# Mutations in a nanobody directed at a DUF4440 domain-containing protein

The starting design was a 119-residue nanobody (VHH), modelled against the strands and adjoining loops of a DUF4440 domain-containing protein from Bacteroidota.

Target sequence: MKFLLPFLGLIFYHLTMAQQPTMQVWTTAWHKADAPTFKNVYSKNALIFPPNKPTVQGNENILDFMKGGLGKVDVFFEAENRVISENLAFEHGVFKDVELSTQKVIGEGNYSVTWILENSVWKIQCHTWSMPVKF

Starting nanobody: QVQLQESGGGLVQSGGSLRLSCAASRNVLRFFVVGWYRQAPGNQRELVASIGTGGTTYYVDSVKGRFTISRDIAENTVYLQMNSLNPEDTAVYYCKGIDIRVISGGEYWGKGTQVTVSS

Every structure and every verdict on binding came from prediction, not measurement. Numbering is sequential along each chain and follows no antibody scheme.

CDR3 formed backbone hydrogen bonds with target Lys96 and Glu108, and its Ile100 and Arg101 lay against target Phe76. Binder Val33 and Ile98 met target Val98, while CDR2 hydrogen-bonded to target His31, Asp74 and Leu100. Framework Tyr37 and Leu47 covered target Ser101 to Gln103. Each round modified the template, meaning the best design up to that point. Mutated positions always belong to the binder.

## Round 1: valine for Ile103

Valine in place of Ile103 left the prediction essentially unchanged, and the template was kept. Isoleucine had rested on target Val94 and Glu108, which the shorter valine only grazed, so this packing apparently contributed little.

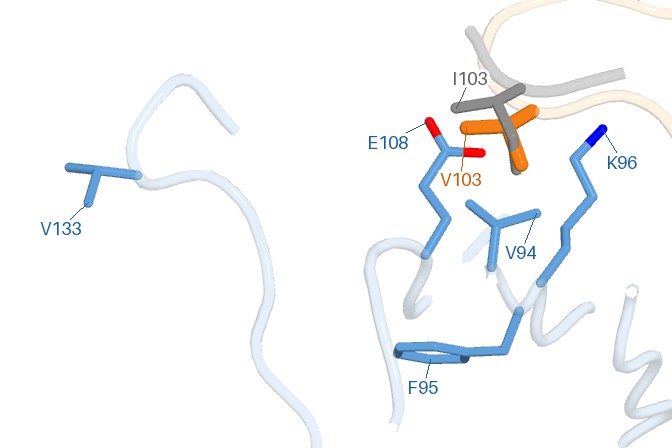
Valine (orange) in place of Ile103 (gray), with target residues including Val94, Lys96 and Glu108 in blue. Here and below, any dashes link polar atoms that lie close in one sampled model; a bond that most other predictions lack is treated as absent in the text.

## Round 2: serine for Gly35, phenylalanine for Arg101

Serine in place of Gly35, with phenylalanine in place of Arg101, was strongly disfavored by the calculation. Gly35 had just reached target Gln103, and Arg101 had leaned on target Phe76. The variant could not be positioned reliably, and the two effects remained unseparated.

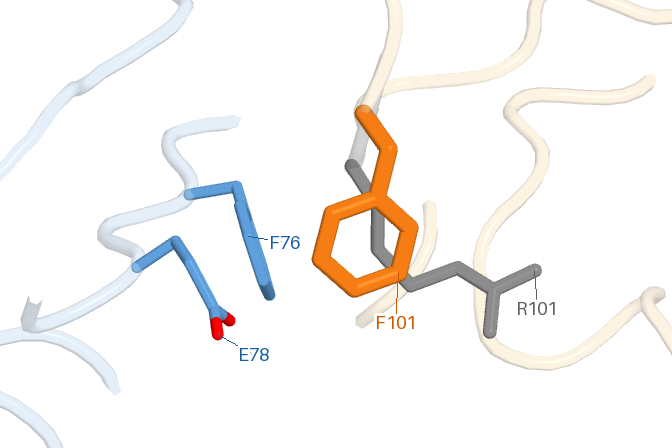
Phenylalanine in place of Arg101, with target Phe76 and Glu78.

## Round 3: isoleucine for Val33, aspartate for Gly35

Isoleucine in place of Val33 and aspartate in place of Gly35 came out far behind in the prediction. Val33 had contacted target Asp74, Val98 and Gln103. Extra bulk or a poorly solvated charge may have disturbed this region, but no dependable model emerged to show it.

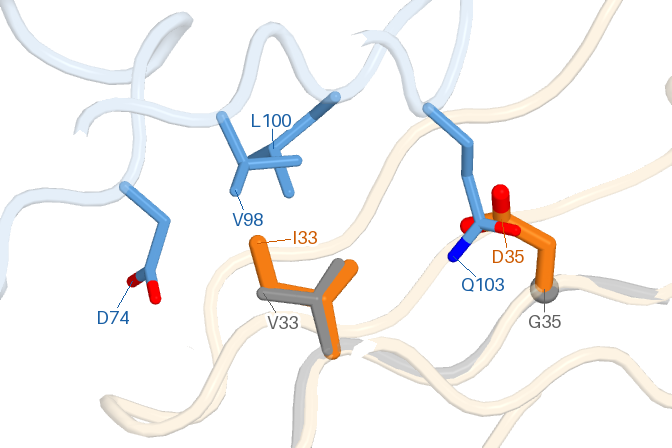
Isoleucine and aspartate in place of Val33 and Gly35, overlaid on the template's pose, with target Asp74, Val98 and Gln103.

## Round 4: aspartate for Ile100

Aspartate in place of Ile100 was computed to be unfavorable, and its binding geometry was uncertain. Isoleucine had packed against target Phe76 and Lys96. A short carboxylate probably suited the aromatic ring and the lysine's hydrocarbon stem poorly, despite the nearby positive charge.

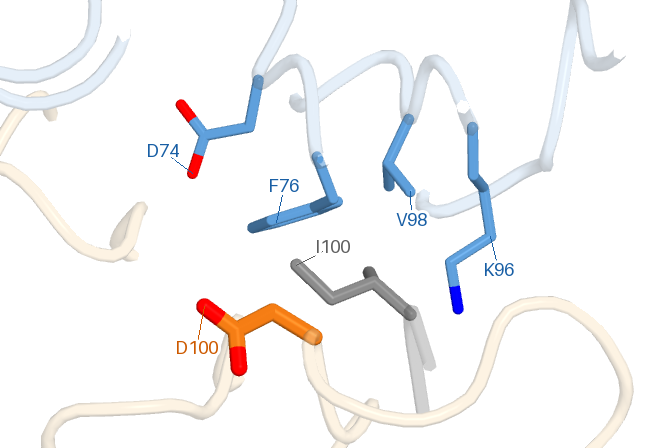
Aspartate in place of Ile100, with target Asp74, Phe76, Lys96 and Val98.

## Round 5: phenylalanine for Tyr58, arginine for Ile98

With phenylalanine in place of Tyr58 and arginine in place of Ile98, the nanobody was predicted to bind far worse and found no clear placement. Tyr58 had covered target Leu100 and Ser101, and Ile98 target Val98 and Gln103. A long, charged side chain seemed a likelier disturbance than a missing hydroxyl, although neither was tested alone.

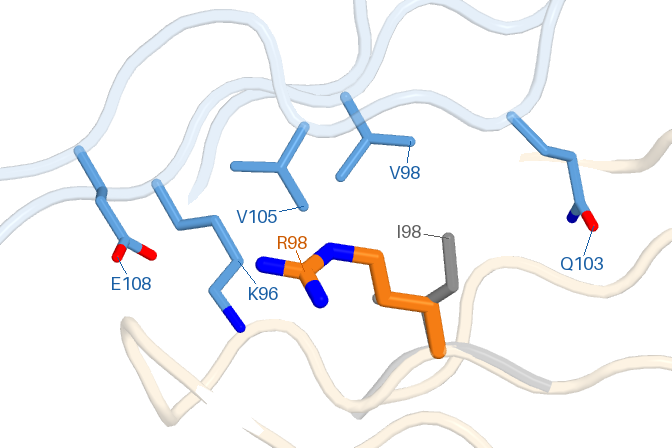
Arginine in place of Ile98, overlaid on the template's pose, with target Lys96, Val98 and Gln103.

## Round 6: serine for Gly35, phenylalanine for Gly105

The calculation strongly disfavored serine in place of Gly35 combined with phenylalanine in place of Gly105. The Gly105 backbone had hydrogen-bonded to target Lys96. Either glycine may have provided needed room or flexibility, but without a trustworthy structure the cause stayed open.

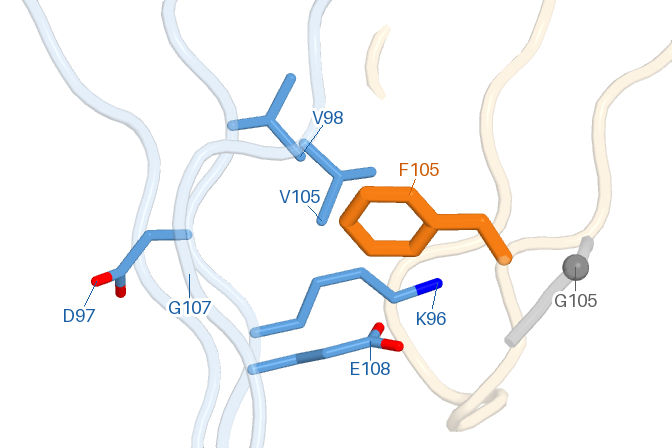
Phenylalanine in place of Gly105, overlaid on the template's pose, with target Lys96, Val105 and Glu108.

## Round 7: serine for Gly54

Serine in place of Gly54 came out ahead in the prediction and entered the template. Glycine had only brushed target His31 and Asp74, whereas serine packed against that helical histidine, a plausible source of the gain. Binder Val33 also reached target Leu100, and Ile100 reached target Val75. Binder Thr56 lost its hydrogen bond to target His31 and its contact with Gly71.

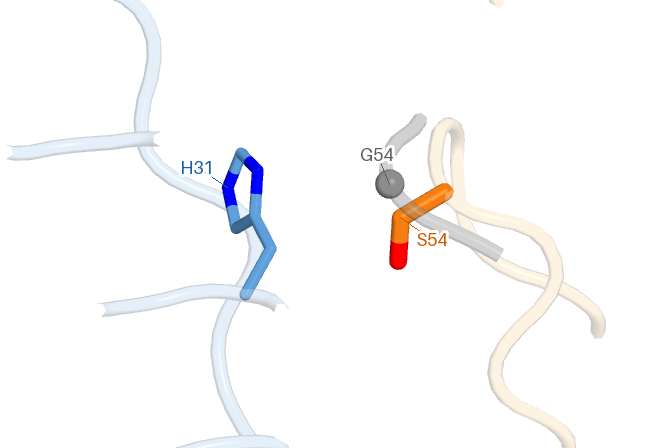
Serine in place of Gly54, with target His31.

## Round 8: tyrosine for Ile98

Tyrosine in place of Ile98 was computed to be highly unfavorable, yielding no reliable complex. Isoleucine had fitted against target Val98 and Gln103, and this single mutation suggested that the site could not accommodate a large aromatic ring.

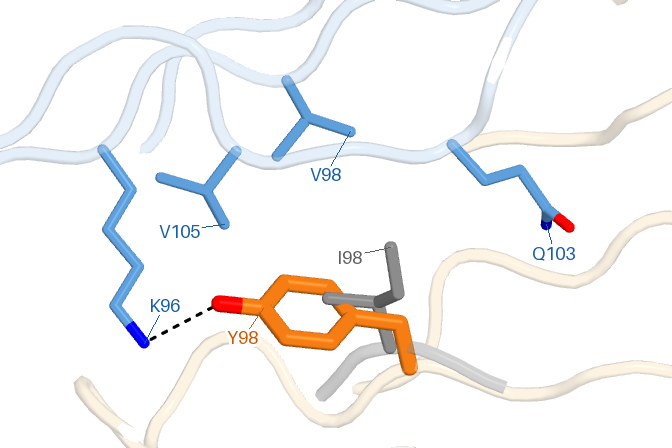
Tyrosine in place of Ile98, with target Lys96, Val98 and Gln103.

## Round 9: aspartate for Thr56, methionine for Ile100

Aspartate in place of Thr56, together with methionine in place of Ile100, was favored by the calculation, and both were carried forward. Asp56 largely gave up threonine's packing against target Leu100. Met100 kept isoleucine's contacts with target Asp74, Phe76, Lys96 and Val98, but not Val75.

The backbone hydrogen bond to target Gln103 moved from binder Val33 to Val34, and Tyr37 lost its bond to that glutamine. Binder Leu47 and Ser50 gained packing against target Ser101 and Leu100, respectively. Flexible methionine may have let the interface settle, although the gain belonged to the pair.

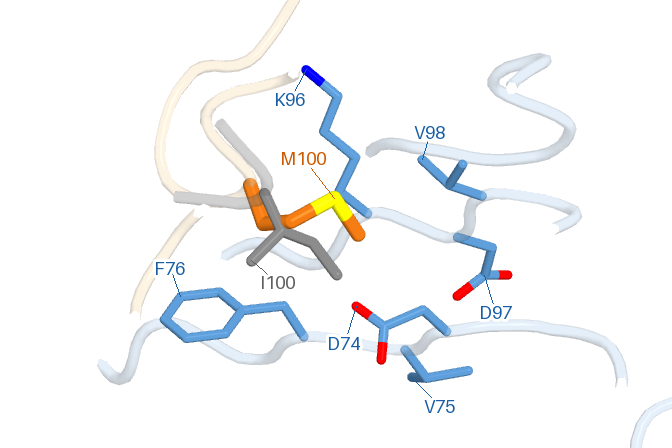
Methionine in place of Ile100, with target Asp74, Phe76, Lys96 and Val98.

## Round 10: phenylalanine for Val33, leucine for Asp99

Phenylalanine in place of Val33 and leucine in place of Asp99 gave a variant predicted to bind much worse. Phe33 kept valine's contacts and added target Leu100 and Gln103, but Leu99 lost the backbone hydrogen bond to target Lys96. Contacts around target Gln103 were rearranged, with new hydrogen bonds but without the Val34 bond or packing from binder Tyr37 and Leu47. The ring's wider reach evidently did not compensate.

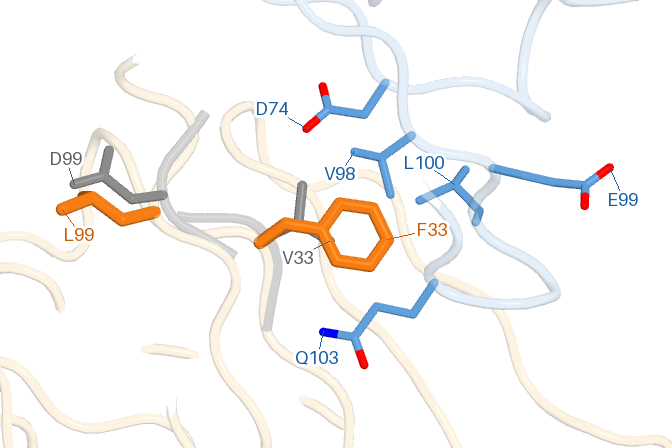
Phenylalanine and leucine in place of Val33 and Asp99, with target Asp74, Val98, Leu100 and Gln103.

## Round 11: tyrosine for Arg101

Tyrosine in place of Arg101 fell far behind in the prediction. Arginine had lain against target Phe76, where aromatic stacking might have seemed attractive, yet the variant had no well-defined placement. As in round 2, a bulky six-membered ring may have fitted poorly.

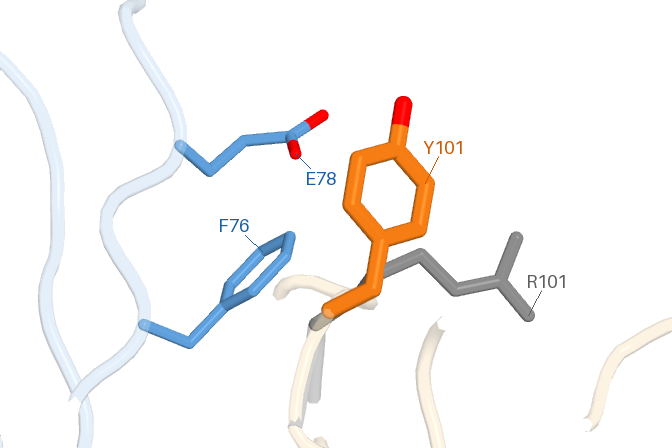
Tyrosine in place of Arg101, overlaid on the template's pose, with target Phe76 and Glu78.

## Round 12: glycine for Ser54, proline for Met100

Glycine in place of Ser54, with proline in place of Met100, was strongly disfavored by the calculation. Glycine gave up serine's packing and hydrogen bond with target His31. Of methionine's partners, proline retained only target Phe76, and binder Val34 lost its bond to target Gln103. Proline's short, rigid ring probably could not span the patch.

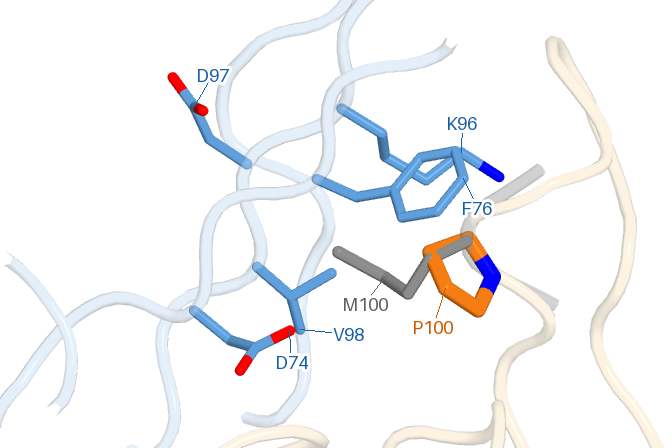
Proline in place of Met100, with target Asp74, Phe76, Lys96 and Val98.

## Round 13: tyrosine for Lys96, threonine for Ile98

Tyrosine in place of the binder's Lys96 and threonine in place of Ile98 were computed to be very unfavorable together. The lysine had only skimmed target Gln103, while Ile98 had packed against it and target Val98. Crowding by tyrosine or reduced hydrophobic contact could have been responsible, but the model was too uncertain to tell.

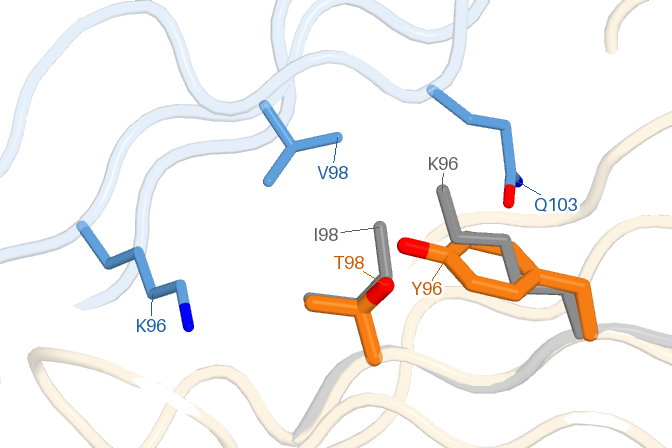
Tyrosine and threonine in place of binder Lys96 and Ile98, overlaid on the template's pose, with target Lys96, Val98 and Gln103.

## Round 14: glycine for Ser54, alanine for Val102

With glycine in place of Ser54 and alanine in place of Val102, the nanobody was predicted to bind better and became the template. Position 54 again lost its hold on target His31, Ala102 preserved the backbone hydrogen bond to target Lys96, and binder Asp56 gained contact with target Gly71. These contacts did not readily explain the gain. The result did point to proline as the likelier liability in round 12.

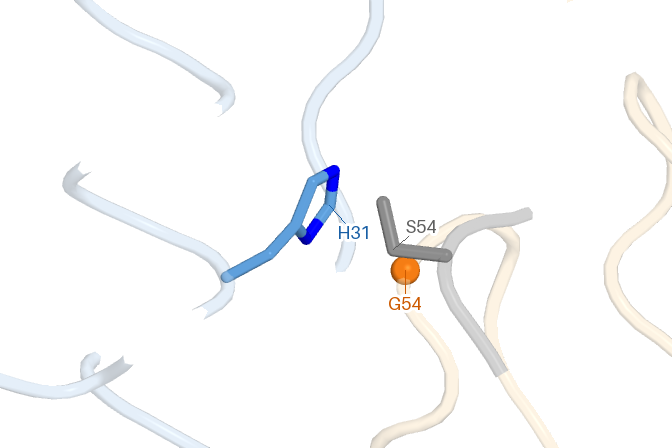
Glycine in place of Ser54, with target His31.

## Round 15: threonine for Asp56

Threonine in place of Asp56 came out about level in the prediction, so aspartate stayed. Threonine kept the contact with target Gly71, added target Leu100 and hydrogen-bonded to the target's His31 backbone, all without evident benefit. This hinted that methionine had mattered more in round 9, albeit in a different template.

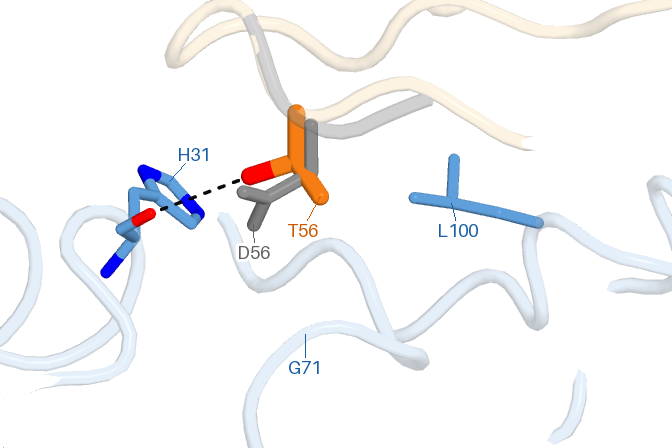
Threonine in place of Asp56, with target His31, Gly71 and Leu100.

## Round 16: tyrosine for Asp56, glutamate for Gly105

The calculation disfavored tyrosine in place of Asp56 paired with glutamate in place of Gly105. Tyr56 packed against target His31 as well as Gly71, and Glu105 retained the backbone bond to target Lys96. The contacts did not account for the decline, though repulsion from target Glu108 or lost glycine flexibility was possible.

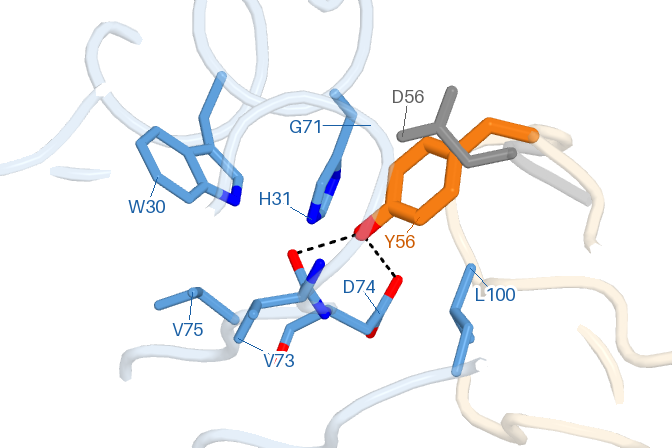
Tyrosine in place of Asp56, with target His31, Gly71 and Leu100.

## Round 17: asparagine for Asp56, histidine for Arg101

Asparagine in place of Asp56 and histidine in place of Arg101 were computed to be roughly neutral and were not retained. Asn56 stayed against target Gly71 and added a hydrogen bond to the target's His31 backbone. His101 maintained contact with target Phe76, which binder Phe31 lost. The smaller, polar ring appeared tolerable where tyrosine had not been.

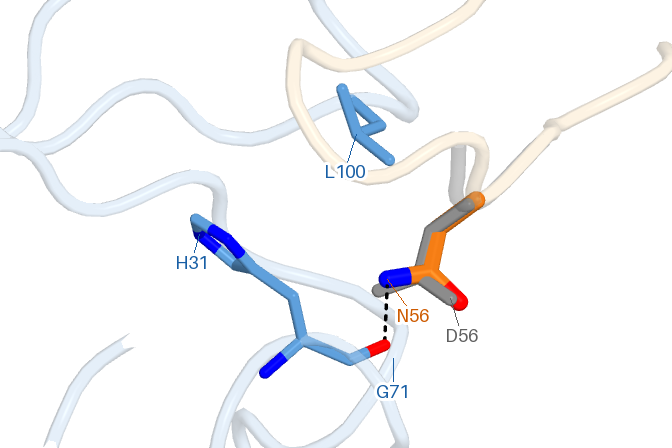
Asparagine in place of Asp56, with target His31, Gly71 and Leu100.

## The resulting design

The best design was the template from round 14, with aspartate in place of Thr56, methionine in place of Ile100 and alanine in place of Val102. It was predicted to bind far better than the starting nanobody, and its interface was modelled with confidence.

Final nanobody: QVQLQESGGGLVQSGGSLRLSCAASRNVLRFFVVGWYRQAPGNQRELVASIGTGGDTYYVDSVKGRFTISRDIAENTVYLQMNSLNPEDTAVYYCKGIDMRAISGGEYWGKGTQVTVSS

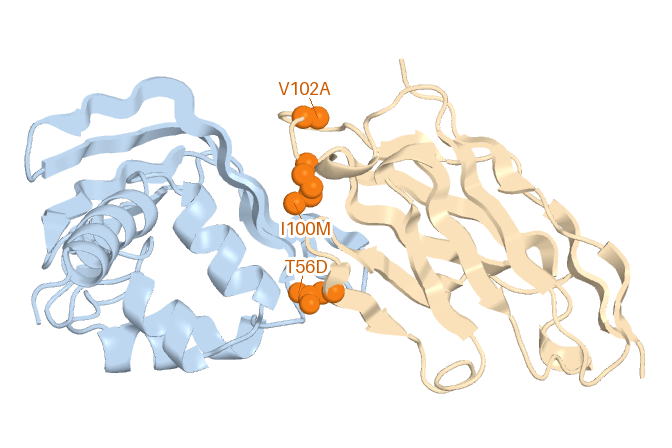
The final complex, with the target pale blue, the binder pale orange and side chains that differ from the start as orange spheres.

## What this target wants from a binder

The predictions favored nonaromatic, hydrophobic side chains over the target's strands: Val33 and Ile98 against target Val98, and Met100 across target Asp74, Phe76, Lys96 and Val98. Hydrogen bonds surrounded this center, running from the backbone of binder residues 99, 102 and 105 to target Lys96, from Ser104 to target Glu108, from Thr53 to target Asp74, and from Val34 and Ser50 to target Gln103. Binder Tyr37, Leu47 and Tyr58 covered the target from Leu100 to Gln103.

The calculation was more permissive elsewhere in the binder. It accepted small polar residues at 56, glycine or serine at 54, alanine at 102, valine at 103, and arginine or histidine at 101 against target Phe76.

The clearest mutations to avoid were tyrosine at 98 or 101 and aspartate at 100, each computed to be unfavorable alone. Proline at 100, leucine at 99, arginine or threonine at 98, larger residues at 33 and replacements of Gly35 or Gly105 were also disfavored, though tested only in pairs. Overall, the predictions favored preserving the aliphatic center and its backbone hydrogen bonds over simply adding contacts.